Mutating a nanobody against a Phreatobacter DUF6894 protein

The site on this Phreatobacter DUF6894 domain-containing protein poses a mixed chemical problem. A helix studded with glutamates and an arginine lies beside strands bearing hydrophobic side chains, so a binder must accommodate charge and nonpolar surface in close quarters. All the structures and binding effects here are predicted by computer, and none is measured at the bench.

Target: MASYLFDLDEDGSSLPAEQSLDFPTSQAACSEAVRALSEMMAETLLSNGHSRYLCITVRNGVGAAIFRASLKYDAQTLCSGTRPEPE

Starting nanobody: QVQLQESGGGLVQAGGSLRLSCAASGGTISDYSVAWFRQAPGKAREFAAGITRDDRSIDYEDSVKGRFTISRDNAKNTMYLQMNSLKPEDTAVYYCAAMRLGSIVALRDENRYSYWGKGTQVTVSS

Predicted structure:
Amino acid sequence: MASYLFDLDEDGSSLPAEQSLDFPTSQAACSEAVRALSEMMAETLLSNGHSRYLCITVRNGVGAAIFRASLKYDAQTLCSGTRPEPE
Amino acid sequence: QVQLQESGGGLVQAGGSLRLSCAASGGTISDYSVAWFRQAPGKAREFAAGITRDDRSIDYEDSVKGRFTISRDNAKNTMYLQMNSLKPEDTAVYYCAAMRLGSIVALRDENRYSYWGKGTQVTVSS
């Protein structure tokens, strides 16, 4: 078991880790970061978002960043122009 | 849209025990990660204990580890916090809370919890 820190960035707002979490390997910690990221994005998309940016950075026990994953969602309604009809 | 209601708070002597209950209605408690937060007078609300949605992980704040036990009874749609070896610093309003996220990364983050009880007072006398 080793300790890892999970820093979150939501739409430019940095949320540094408050507590470390223990995982048997760095692979397990990084996989959990990806799972958390996908859950958070799915929830916010259903609650009215046109743009979202989420990023999780995993740091090891000495504070070094070892992994970063991010998701960006951007949606826009397209107003198609119609060509003028010849008269 | 789950609603949560705490019960079981009260006055207890230091060294005593108390069990808090959080009954859920309007939703199924097993669909949520659930946690107890507490707020002492004049202090920020803090995480005490939580259990992830799929029961894969339980987490405790260091100050309560070994003394508090969180559990969930899905048949009764209720979460519990068994508090043993109570100390005066455990005096606080205790809130149960629920969120849809299942990852332990989010479990301590109170801003992720969308559903909250009204709180129950626990007072530990010296």
């Amino acid at each position: 078991m080793a300790s890892y820190l999970f820093d979150l960035d939501e739409d430019g707002s940095s949320l540094p880790a408050e507590q470390s979490l223990d995982f048997p390997t760095s692979q397990a910690a990084c996989s959990e970061a990806v799972r958390a990221l996908s859950e958070m994005m799915a929830e916010t998309l259903l609650s009215n978002g046109h743009s979202r940016y989420l990023c999780i950075t995993v740091r090891n026990g000495v504070g070094a960043a070892i992994f970063r994953a991010s998701l960006k969602y951007d949606a826009q309604t397209l107003c198609s122009g119609t060509r003028p009809e010849p008269e | 849209q789950v609603q949560l209601q705490e019960s079981g708070g009260g006055l207890v002597q230091a060294g005593g025990s108390l069990r808090l209950s959080c009954a859920a209605s309007g939703g199924t408690i097993s669909d949520y990660s659930v946690a107890w937060f507490r707020q002492a007078p004049g202090k920020a609300r803090e995480f005490a204990a939580g259990i992830t949605r799929d029961d894969r992980s339980i987490d405790y704040e260091d100050s309560v580890k070994g003394r508090f036990t969180i559990s969930r009874d899905n048949a009764k749609n209720t979460m519990y916090l068994q508090m043993n070896s109570l100390k005066p610093e455990d005096t606080a309003v205790y809130y149960c809370a629920a969120m849809r996220l299942g990852s332990i990364v989010a479990l301590r983050d109170e801003n992720r919890y969308s559903y909250w009880g009204k709180g129950t007072q626990v007072t530990v006398s010296s």

Numbering runs sequentially along each chain, without an antibody scheme. The nanobody's CDR3 lies along the target helix from E32 to E43 and reaches the strands, while CDR2 brings arginines near the target's R35 and E39. Each mutant is compared with the baseline, the best design so far. Mutations are always in the nanobody.

We begin with L101F, A106L and R112K in CDR3. L101 packs against the target's E39, M40 and E43, A106 grazes M40, and R112 lies on M40 while forming a salt bridge to E10. The mutant outperforms the start in silico and becomes the baseline. F101 and K112 keep their predecessors' partners, and L106 now covers A36 and M40, although the nanobody's D109 ends up near E10. Fuller coverage of the helix probably helps, but the mutations share the credit.

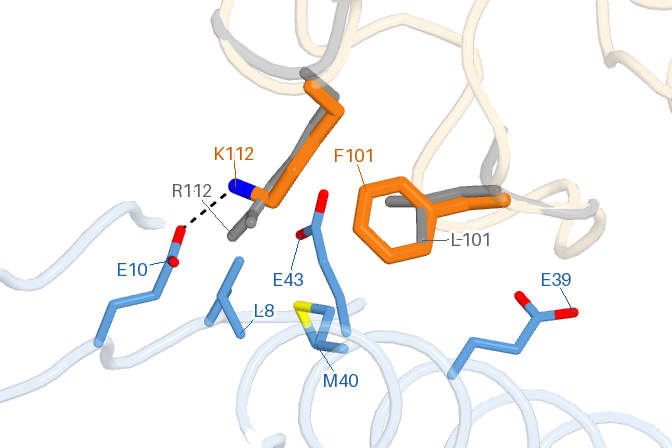
L101F and R112K near target E10, E39, M40 and E43, with old side chains gray, new ones orange and target residues blue. Each close-up shows one of several predicted models, with close polar atoms joined by dashes; a bond that most other predictions lack is treated as absent in the text.

R108Y replaces a CDR3 arginine resting on Q19 in a target loop. The mutation is predicted to be neutral and is not kept. Tyrosine rests on Q19 too, suggesting that this contact does not need a positive charge.

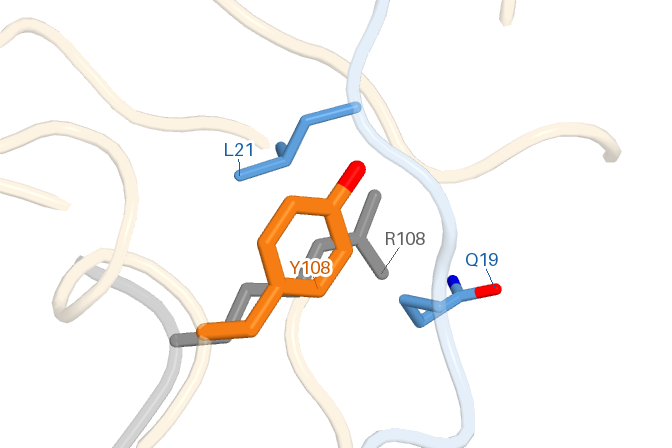
R108Y beside target Q19 and L21.

D109M changes the CDR3 aspartate that sits close to the target's E10, acid against acid. The predicted effect is positive, and M109 joins the baseline. Methionine packs on the target's L8, so one mutation plausibly both relieves repulsion and adds hydrophobic contact. The nanobody's K112 now approaches the target's R52, while its R56 moves away from R35.

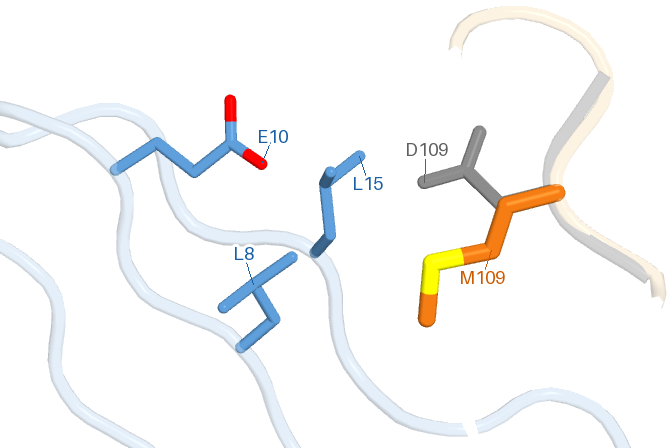
D109M among target L8, E10 and L15.

Next come R53Q and D59S in CDR2, with K112L. R53 pairs with the target's E39 near R35, D59 brushes L21, and K112 pairs with E10. This mutant underperforms in silico and is dropped. Q53 hardly reaches E39, S59 has no stable partner, and L112 settles on M40. The nanobody's I104 also loses its backbone hydrogen bond to E32. New contacts with the target's Q19 and L15 apparently cannot offset the missing salt bridges.

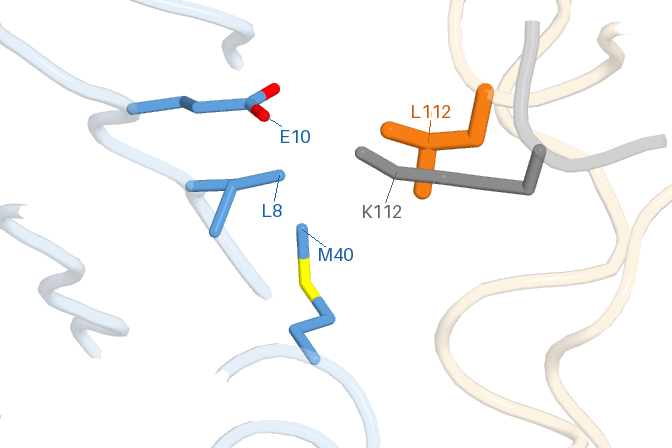
K112L with target L8, E10 and M40.

L106N is paired with R108Y, altering the leucine over the target's A36 and M40 and the arginine on Q19. The combination is predicted to be strongly deleterious. The pose shifts, N106 only skims M40, and Y108 lies against E18. Since R108Y was neutral on an earlier baseline, suspicion falls on the asparagine, a polar amide facing a nonpolar patch.

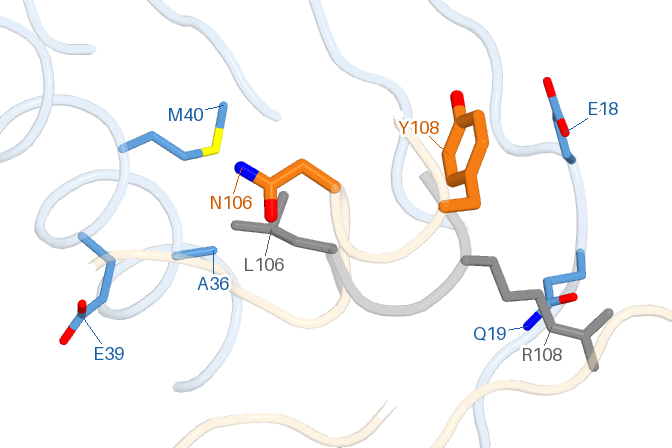
L106N and R108Y with target E18, Q19, A36 and M40.

Another mutant combines D54S in CDR2 with G102P and V105H in CDR3. D54 just reaches the target's R35, the G102 backbone hydrogen-bonds to E39, and V105 packs against F6, E32 and A36. Here the predicted effect is sharply negative. The nanobody adopts a different pose, with S54 bonding to E43, P102 on L8 and M40, and H105 on R35. Proline has no backbone NH to donate, and histidine is larger and more polar than valine, so either could dislodge the loop.

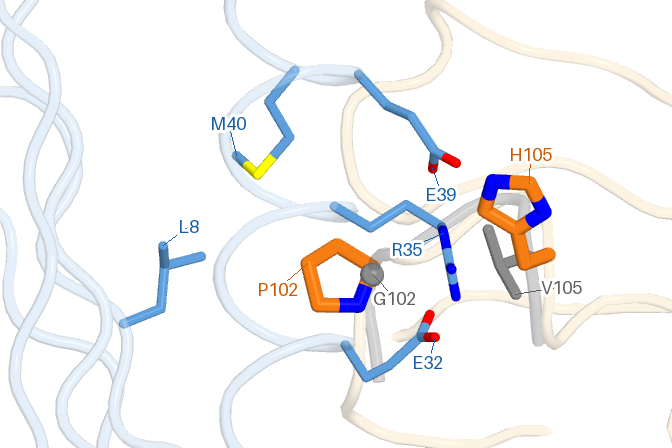
V105H and G102P near target L8, R35, E39 and M40, with the old binder laid onto the new pose.

F101V, G102S and S103W rewrite consecutive CDR3 positions. F101 covers the target's E39, M40 and E43, G102 bonds to E39, and S103 sits on A36 while hydrogen-bonding to E32 and E39. In silico, the mutant underperforms by a wide margin. In a shifted pose, V101 retains only M40, the S102 backbone bonds to R35, and W103 spreads across F6, E32, A36, M40 and I56 of the target. The nanobody's I104 and V105 both leave E32. The new packing seems a poor trade for the hydrogen bonds that held the loop along the helix.

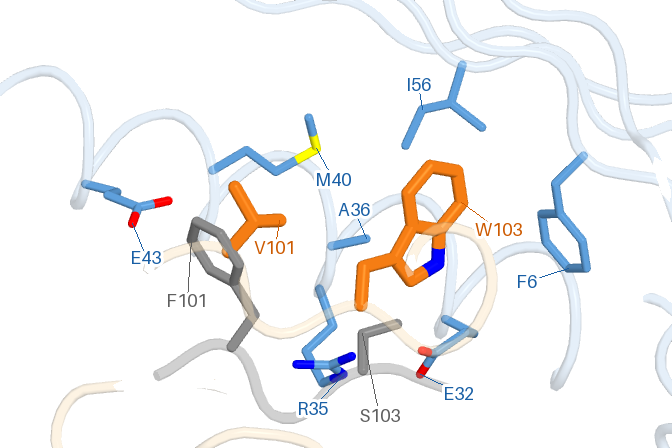
S103W and F101V with target F6, E32, A36, M40 and I56.

In CDR2, S57Y and D59V replace a serine with no steady partner and the aspartate at the edge of the target's L21. The pair is predicted to be beneficial, and both mutations enter the baseline. Y57 packs on F23 and E32, and the nanobody's neighboring R56 gains a salt bridge to E32 while lying against R35. V59 still only brushes L21. The contacts point to the tyrosine, though removing an acid near an acidic surface may also help.

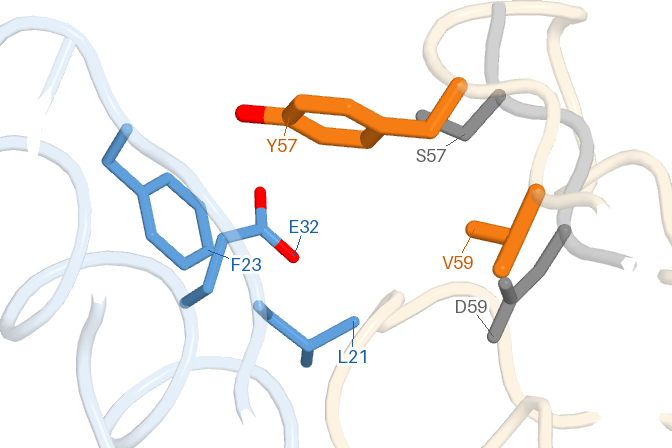
S57Y and D59V facing target L21, F23 and E32.

R56G and L106T shorten the arginine that meets the target's E32 and R35 and the leucine over A36 and M40. The predicted effect is large and negative. G56 makes no lasting contact, and T106 keeps M40 but not A36. Elsewhere in the nanobody, F101 trades M40 for A42, Y57 leaves E32, and S103 loses its bond to the E32 backbone. Thinner cover of the helix, a more flexible CDR2, or both could be responsible.

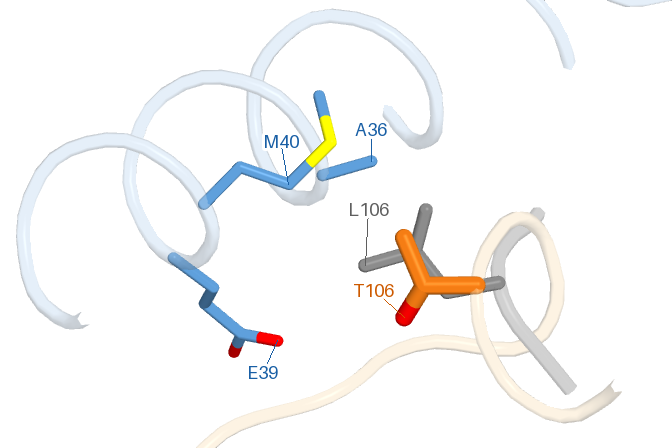
L106T over target A36, E39 and M40.

K112W alone replaces the lysine that pairs with the target's E10 near R52. The mutant underperforms the baseline in silico. Tryptophan packs on M40, as leucine did, and the salt bridge is gone. Both results suggest that pairing with E10 is worth more here than hydrophobic contact, even with a like charge nearby.

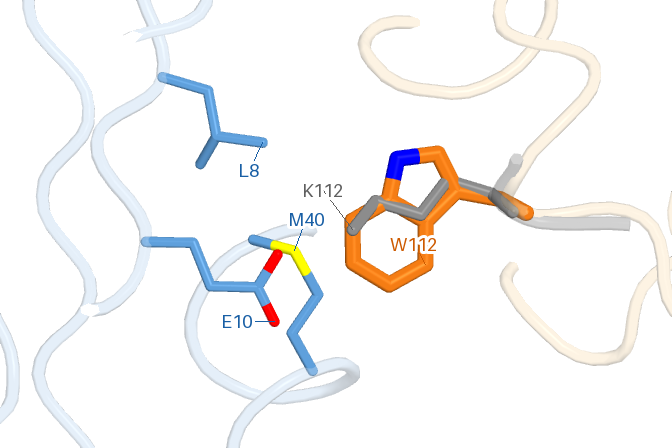
K112W beside target L8, E10 and M40.

R56K keeps the charge of the arginine that pairs with the target's E32 and leans on R35. The predicted effect is negligible, and R56 stays. Lysine has no steady contact, so this salt bridge looks dispensable, perhaps because repulsion from R35 offsets it. That makes L106T the likelier culprit in the earlier pair, although glycine may carry its own cost.

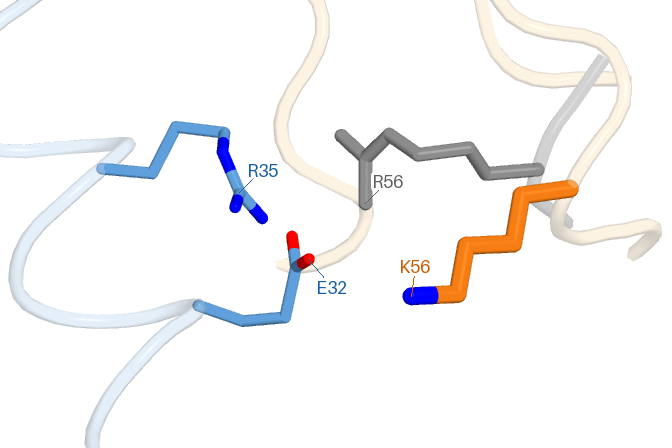
R56K near target E32 and R35.

Y57L, S103T and I104L come together. Y57 lies on the target's F23 and E32, S103 hydrogen-bonds to E32 and E39, and I104 packs on L21, F23 and E32 with a backbone bond to E32. The set is predicted to be highly deleterious. L104 keeps those contacts, but T103 gives up hydrogen bonding to E32 while adding a bond to E39. L57 and the nanobody's R56 both disengage. The weakened hold around E32 is a plausible cause, with no single mutation isolated.

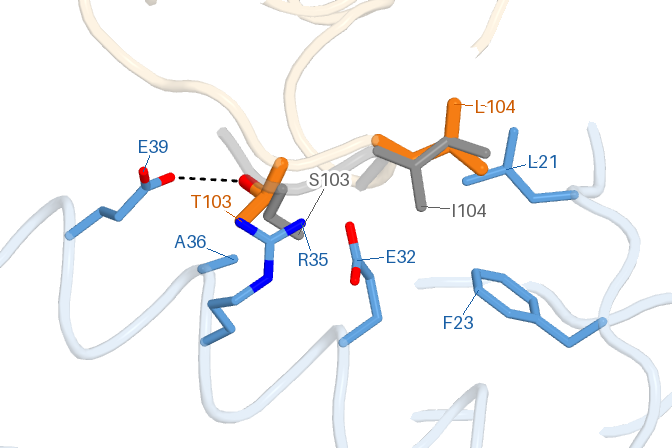
S103T and I104L with target L21, F23, E32 and E39.

F101V now appears alone, at the ring spanning the target's E39, M40 and E43. It underperforms badly in silico. Valine reaches only E39, and although the nanobody's R100 moves onto E43, its Y57 and S103 lose contacts with E32. A short side chain apparently cannot span this surface, which may also explain some of the earlier loss with G102S and S103W.

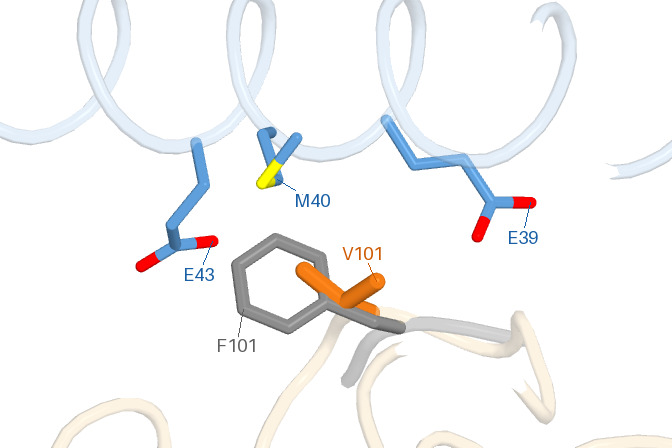
F101V against target E39, M40 and E43.

F101G removes the side chain from that same surface altogether. The predicted effect is strongly negative. Glycine scarcely meets E39, and the nanobody's R56 and M109 lose their packing on the target's R35 and L15. As with valine, bulk here seems to steady the wider interface.

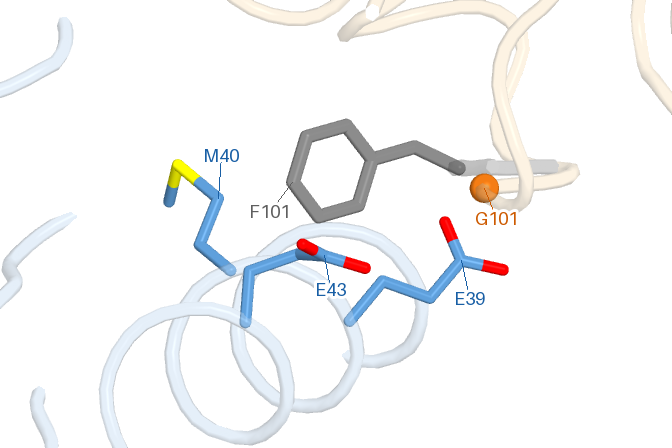
F101G at target E39, M40 and E43.

R53K and I104F change the arginine paired with the target's E39 and the isoleucine on L21, F23 and E32. Together they are predicted to be severely deleterious. K53 forms no salt bridge, while F104 keeps the isoleucine's partners. The nanobody's Y57 leaves E32, and its R108 loses a bond to the S20 backbone. The lost ion pair, crowding by the ring, or both may be to blame.

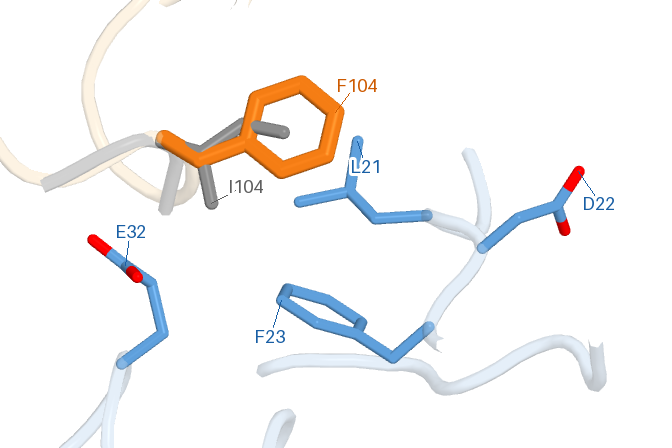
I104F beside target L21, F23 and E32.

V105I lengthens the valine seated against the target's F6, E32 and A36. The mutant underperforms in silico. Isoleucine keeps these contacts and adds A33, but the nanobody's R56 and Y57 both lose E32. The space appears to fit valine closely, so extra bulk may nudge CDR2 away.

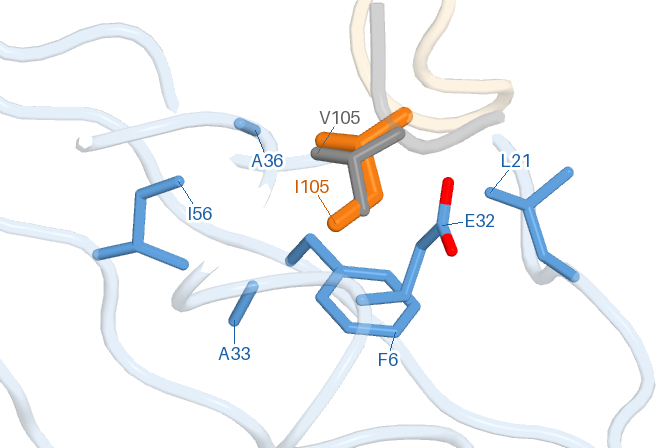
V105I among target F6, E32, A33 and A36.

The best design carries S57Y, D59V, L101F, A106L, D109M and R112K. It far outperforms the start in silico, and its interface is predicted with confidence.

Final nanobody: QVQLQESGGGLVQAGGSLRLSCAASGGTISDYSVAWFRQAPGKAREFAAGITRDDRYIVYEDSVKGRFTISRDNAKNTMYLQMNSLKPEDTAVYYCAAMRFGSIVLLRMENKYSYWGKGTQVTVSS

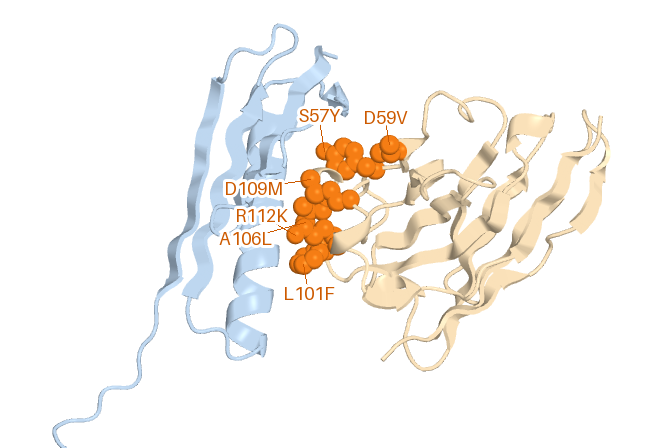
The final complex, with the target pale blue, the binder pale orange and side chains that differ from the start as orange spheres.

For this target, the predictions favor a CDR3 that hydrogen-bonds to E32 and E39 through G102, S103 and I104, flanked by well-fitted hydrophobic side chains. Position 101 wants a large one over the target's E39, M40 and E43, 105 a compact valine against F6, and 109 methionine toward L8 and L15. Evidence from combined mutations also favors leucine at 106 over A36 and M40, isoleucine at 104 and tyrosine at 57 beside F23, and arginine at 53 for E39. Position 112 prefers a positive charge for E10, whereas 56 accepts lysine and 108 tolerates tyrosine. The predictions argue against an acid near E10, small residues at 101, polar ones at 106, and added bulk or proline in the stretch from 102 to 105.